# Nanobody substitutions against the toxin RelE

The target is the bacterial addiction module toxin RelE.

Target sequence: MSLKLFRTKIFLKEYQKLSMNDQHYAKYVAYVTALLTNQPLPPEALDHPLKGNFQNYKEFHISGDLLVIYTIEENYLKLIRIGTHAQLFE

Starting nanobody (numbered sequentially, not by an antibody scheme): QVQLQESGGGLVQAGGSLRLSCAASGQIFSIYDVGWFRQAPGKEREFVALIYLSVNGTYYADSVQGRFTISRDNAETTVYLQMNSLKPEDTAVYYCAALVFRPGAPLRIKAYWGQGTQVTVSS

The predicted pose of the binder on its target:
């Protein structure tokens, strides 16, 4: 049973700024698909909860510097933020 | 507000080692990760290494894998980059950076950067 996908407004804006190579894009697709189908991510993605008051959010890596922040609630996979460290600011 | 200060840079011969430090101060409770980045003259800033503070997971750029090690001290206010087997192409200004999460809808993120420390590797 698949989750429904929701992407925040800021996720969509951040995604538009990315320039993924083919390897990064393939991992992005594979990892989002795994999450949508309730499958675990591979260990190299280092999927884990955020710290402190943000523990209902989780994060995985596509590659070293490129990360995705998400949450799962009420049958939705919600993609919150995406980007490299240089790209993720207020 | 978070302040970051790098130290430990300098001049070293190829094959040598240096240990960089990134000291964080201020409202450090919300620091999610700390990364090292570098910028050589005329080049874009590039990722070097990252440590997640909640799970101690680490990642490295391919160019430094096996030579550099990122770690943190027991007080968890300082993050280190141990650089071994240094090469002239490692010459750059090294910056540390921290991501901080803030309350908001959706989740807010702020990046803080240090001022940088020069590393020069002579042949």
């Amino acid at each position: 049973m698949s989750l429904k996908l929701f992407r925040t407004k800021i996720f969509l804006k951040e995604y538009q700024k990315l320039s993924m190579n083919d390897q990064h894009y393939a991992k992005y697709v594979a990892y989002v698909t795994a999450l949508l189908t309730n499958q675990p991510l591979p260990p190299e993605a280092l999927d884990h909860p955020l710290k402190g008051n943000f523990q209902n959010y989780k994060e995985f890596h596509i590659s070293g510097d490129l990360l995705v922040i998400y949450t799962i609630e009420e049958n939705y996979l919600k993609l919150i933020r995406i980007g490299t460290h240089a790209q993720l600011f207020e | 507000q978070v302040q970051l200060q790098e130290s430990g840079g300098g001049l070293v011969q190829a094959g040598g080692s240096l240990r960089l430090s990134c000291a964080a101060s201020g409202q450090i409770f919300s620091i999610y990760d700390v990364g090292w980045f570098r910028q050589a003259p005329g080049k874009e800033r590039e990722f070097v290494a990252l440590i997640y503070l909640s799970v101690n997971g680490t990642y490295y750029a391919d160019s430094v894998q096996g030579r550099f090690t990122i770690s943190r001290d027991n007080a968890e206010t300082t993050v280190y980059l141990q650089m071994n087997s240094l090469k002239p192409e490692d010459t750059a200004v090294y910056y540390c950076a921290a991501l901080v999460f803030r309350p908001g809808a959706p989740l807010r993120i702020k990046a803080y950067w240090g001022q940088g420390t020069q590393v020069t590797v002579s042949s």

All structures and binding outcomes here are computed, not measured.

## 1. D33K

D33K, in CDR1, is a better predicted binder than the starting design. D33 hydrogen bonds to target H85. The lysine keeps a hydrogen bond there, packs against that histidine and adds a salt bridge to target E59. The likely benefit is that a complementary charge now sits near the glutamate. D33K is carried forward.

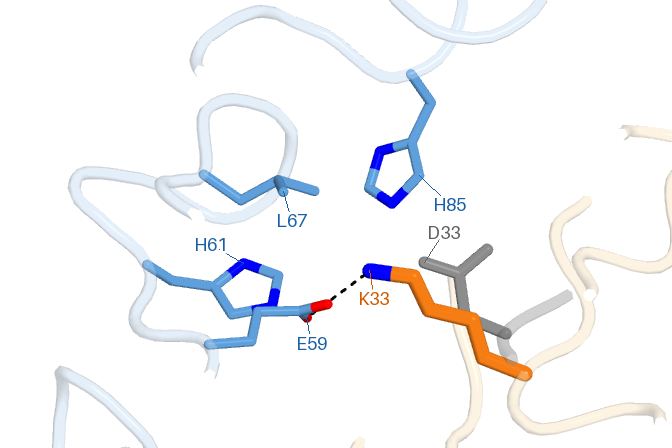
D33K with target E59, H61, L67 and H85; the old side chain is gray, the new one orange and the target's residues blue. Here and below, any dashes link polar atoms that lie close in one sampled model; the text goes by what most predictions agree on, which may be fewer bonds.

## 2. L107D

L107D, in CDR3, is a much poorer predicted binder than the best design so far. L107 rests against target F54, Y57 and I69, and its backbone hydrogen bonds to target R81. The aspartate variant cannot be placed reliably, plausibly because burying a charge against this hydrophobic patch is costly.

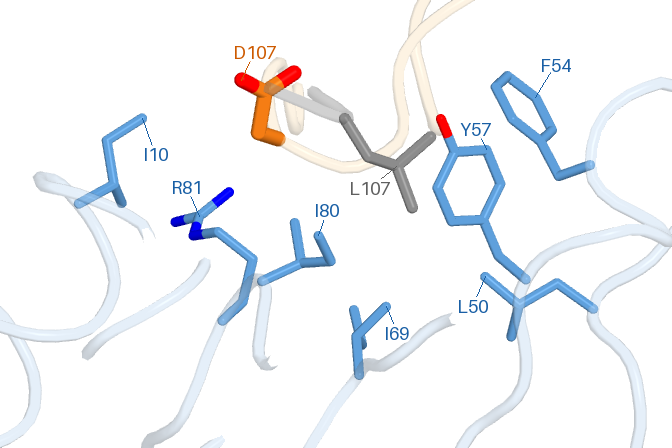
L107D among target F54, Y57, I69 and R81.

## 3. K33E

With K33E, the nanobody is a poorer predicted binder. K33 engages target E59 and H85, whereas no dependable complex emerges with glutamate. Both acidic residues tried here trail lysine, which suggests that repulsion from E59 is the problem. K33 stays.

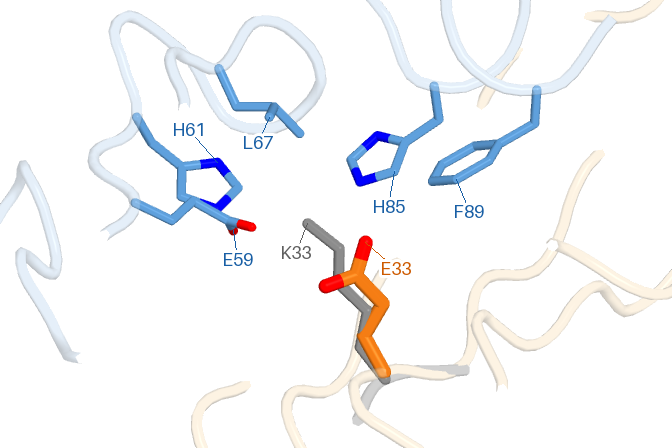
K33E laid onto the earlier design's pose, with target E59, H61 and H85.

## 4. S54P

S54P, in CDR2, leaves predicted binding about the same and is not kept. Serine and proline both only graze target K51. Elsewhere, gains such as a salt bridge from binder R102 to target E90 may offset losses such as the packing of binder K33 and F37 against target H85.

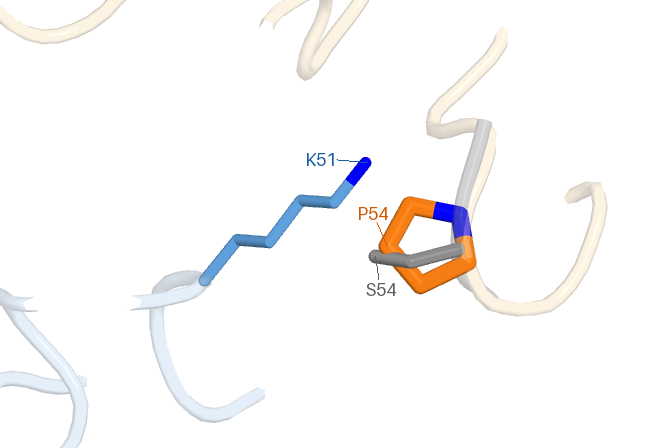
S54P beside target K51.

## 5. N56S

Predicted binding is also essentially unchanged by N56S. This CDR2 asparagine just brushes target L46, and the smaller serine makes no consistent contact, so there seems to be little to lose. N56 stays.

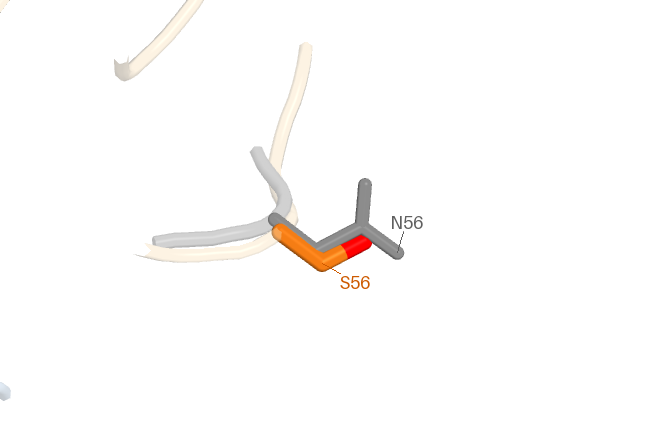
N56S, with no target residue close enough to be drawn.

## 6. L99N

L99N makes a much poorer predicted binder. L99, near the start of CDR3, lies against the rings of target H85 and F89, while the variant has no trustworthy placement. Asparagine is close to leucine in size, so its polarity is the likelier fault.

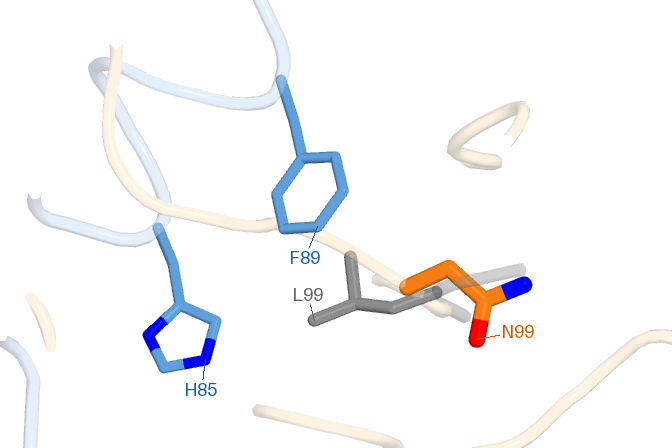
L99N superimposed on the earlier design's pose, with target H85 and F89.

## 7. L99K

The L99K variant is a poorer predicted binder than the best design so far. Its contacts are uncertain, but lysine's charged tip presumably suits target H85 and F89 less well than leucine's branched, nonpolar end.

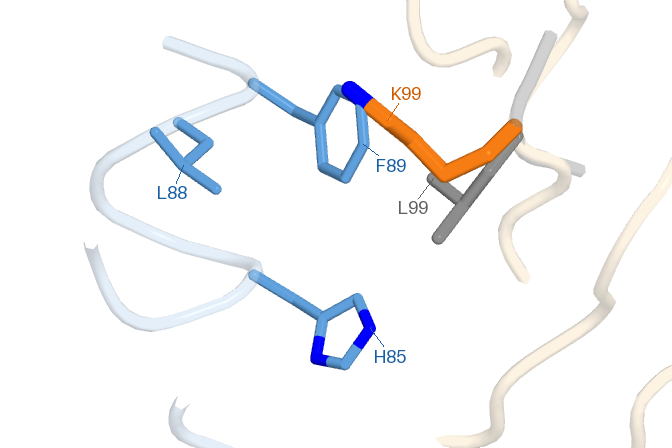
L99K laid onto the earlier design's pose, with target H85, L88 and F89.

## 8. V55L

V55L, in CDR2, gives a poorer predicted binder. V55 sits against target H48, and the leucine variant has no well-defined binding position. Both side chains are hydrophobic, so leucine's extra length or different branching may be what fits badly.

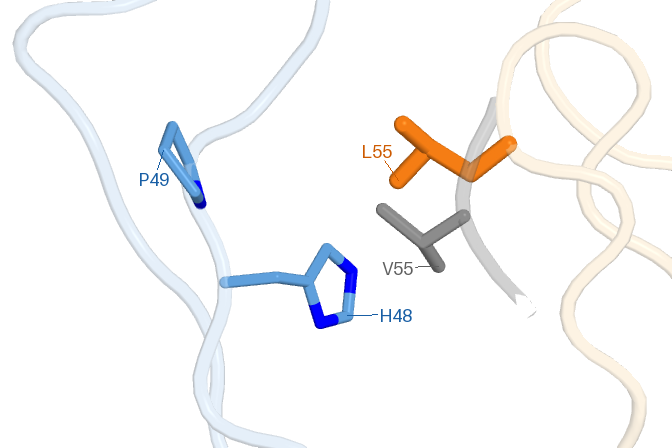
V55L next to target H48 and P49.

## 9. Y59W

Y59W, in CDR2, is a comparable predicted binder and is not adopted. The tyrosine hydrogen bonds to the backbone of target E44 and contacts target L46, H61 and G64. Tryptophan gives up that bond and lies across target E44, A45, H61, S63 and G64. Its broader ring may compensate, although contacts also shift elsewhere, around target H85, F89 and E90.

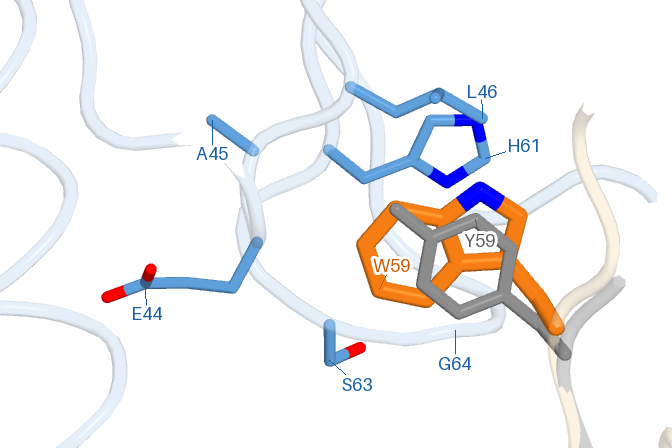
Y59W with target E44, A45, L46, H61, S63 and G64.

## 10. L99T

With L99T, the design is a far poorer predicted binder, and its pose is unreliable. Threonine is shorter and more polar than leucine, so it probably cannot reproduce the packing against target H85 and F89.

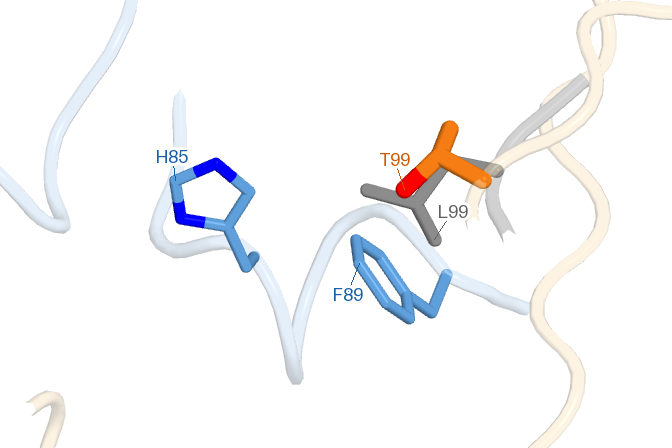
L99T beside target H85 and F89.

## 11. L99D

L99D likewise yields a much poorer predicted binder. There is no dependable structure to inspect, but a carboxylate in leucine's place against target H85 and F89 would have to shed water, probably for little return.

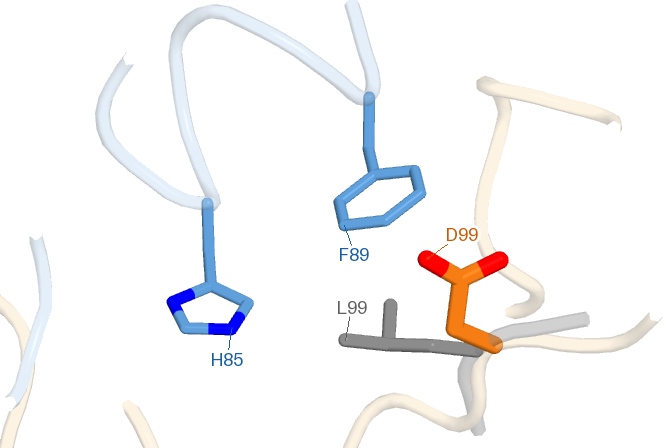
L99D overlaid on the earlier design's pose, with target H85 and F89.

## 12. L99R

The L99R variant is a far poorer predicted binder, again without a settled pose. Arginine brings bulk and charge to the spot where leucine meets target H85 and F89. Every polar or charged replacement loses ground, pointing to a need for nonpolar packing, though the contacts do not explain why lysine costs less.

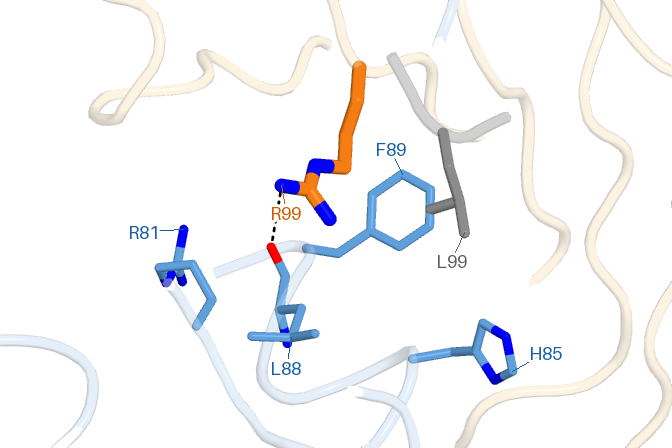
L99R among target R81, H85, L88 and F89.

## 13. G57E

G57E, in CDR2, produces a poorer predicted binder. G57 only skims target L46, and the variant's placement is uncertain, so contacts offer little explanation. The loop may need glycine's backbone freedom, or lack room for a charged side chain.

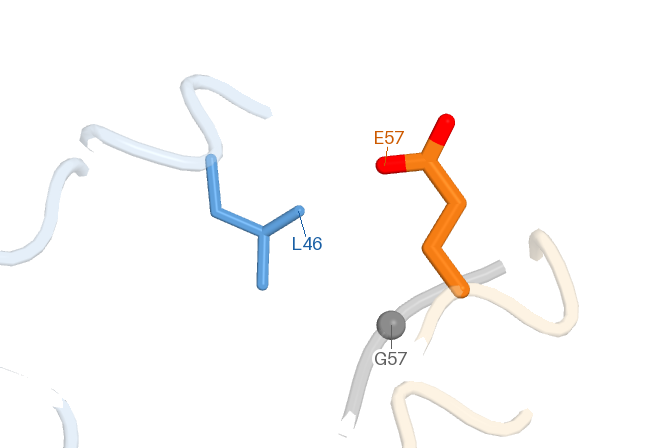
G57E near target L46.

## 14. F101G

After F101G, the nanobody is a poorer predicted binder. This CDR3 phenylalanine nestles against target L50, F54 and I69. The variant cannot be positioned with confidence, but removing the ring would be expected to uncover part of that hydrophobic patch and could loosen the loop.

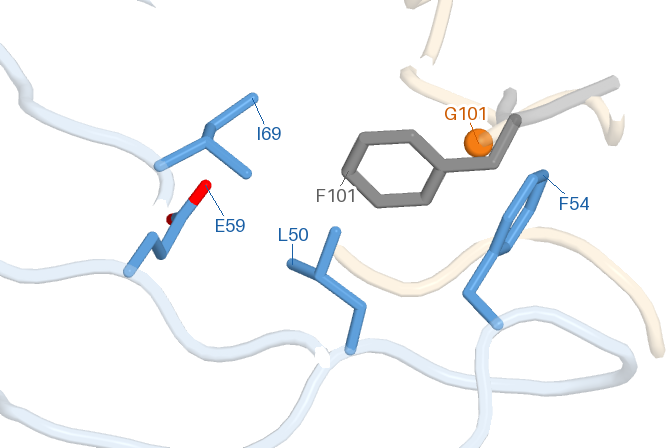
F101G with target L50, F54, E59 and I69.

## 15. I31E

I31E, in CDR1, makes little difference to predicted binding and is not kept. I31 hydrogen bonds to target K51 through its backbone, whereas glutamate packs against that lysine without forming a salt bridge. Among other shifts, binder Y32 loses its hydrogen bond to target E59 and binder W113 gains contact with target F89. A nearby opposite charge evidently does not guarantee a gain.

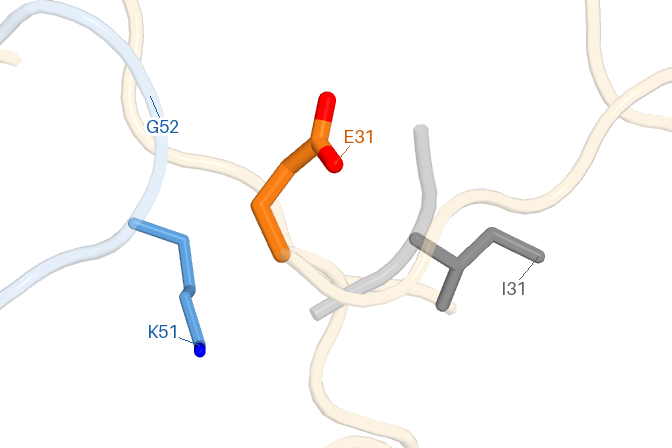
I31E with the old binder laid onto the new pose, beside target K51 and G52.

## 16. Y32S

Y32S, in CDR1, is a better predicted binder than the best design so far. The tyrosine leans on target K51 and hydrogen bonds to target E59, while serine scarcely reaches K51, so the local contacts do not explain the gain. Elsewhere, binder F37 now meets target F89 and binder P106 meets target I80. Perhaps the smaller side chain lets the nanobody settle more favorably. Y32S is carried forward with D33K.

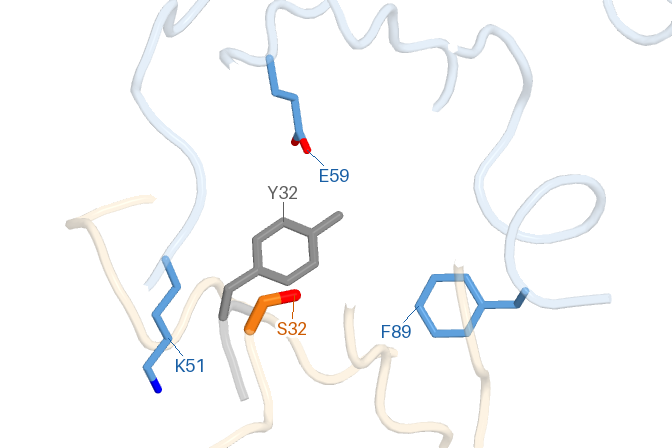
Y32S with target K51, E59 and F89.

## 17. L107P

Adding L107P gives a much better predicted binder. Like leucine, proline contacts target F54 and Y57, but it trades target I69 for L50 and gives up the backbone hydrogen bond to target R81. Neighboring binder P106 now packs against R81. Proline keeps the position nonpolar, and consecutive prolines may stiffen CDR3 in a shape that fits this surface. L107P joins the best design so far.

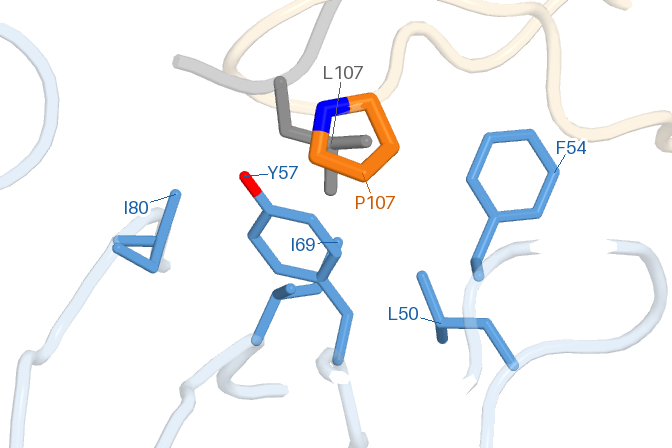
L107P among target L50, F54, Y57, I69 and I80.

## 18. Y52N

Y52N, in CDR2, is a much poorer predicted binder and is dropped. Y52 packs against target L46, H48, E59 and H61 and hydrogen bonds to the last two. Asparagine manages only a hydrogen bond to target H48, apparently lacking the reach and surface to replace the tyrosine. Gains elsewhere, including a salt bridge from binder R108 to target E90, do not make up the difference.

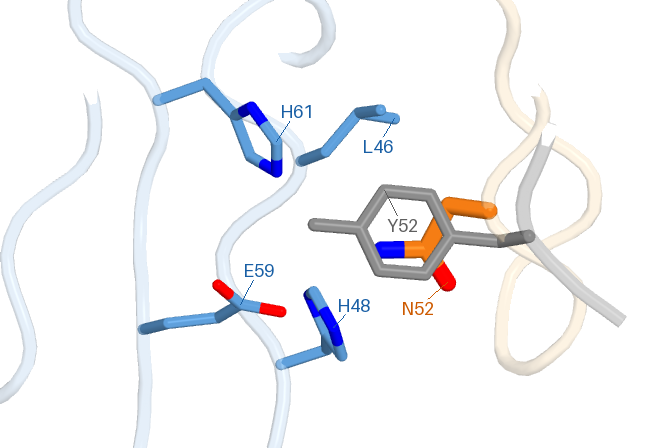
Y52N with target L46, H48, E59 and H61.

## What the predictions favor

The overall best design is Y32S+D33K+L107P, a much better predicted binder than the starting nanobody, with a confidently modelled interface.

Final sequence: QVQLQESGGGLVQAGGSLRLSCAASGQIFSISKVGWFRQAPGKEREFVALIYLSVNGTYYADSVQGRFTISRDNAETTVYLQMNSLKPEDTAVYYCAALVFRPGAPPRIKAYWGQGTQVTVSS

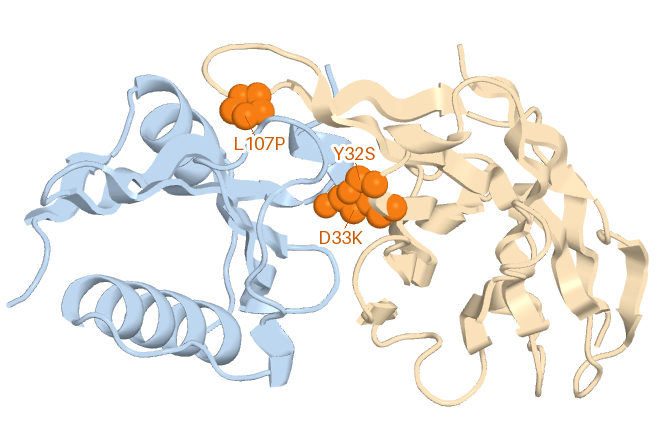
The whole final complex, with the target pale blue, the binder pale orange and the side chains changed by Y32S+D33K+L107P as orange spheres.

The predictions favor nonpolar CDR3 side chains on two parts of RelE. The patch around target L50, F54 and Y57 is best served by an aromatic ring at binder 101 and proline at 107. Target H85 and F89 prefer leucine at binder 99 to every alternative tried. Binder F37, I109, A111 and W113 also surround target F89, and binder P106 touches target I10, I80 and R81, but these positions are untested.

Around target E59 and H61, the favored partners are a positive charge at binder 33 and tyrosine at 52, which supplies both packing and hydrogen bonds. Smaller side chains do better at several nearby binder positions: serine over tyrosine at 32, valine over leucine at 55 and glycine over glutamate at 57. Binder 59 accepts tyrosine or tryptophan, and 31, 54 and 56 tolerate the substitutions tried.

In the binder, the predictions argue against acidic residues at 33 or 107, polar or charged residues at 99, and removing the rings at 52 or 101.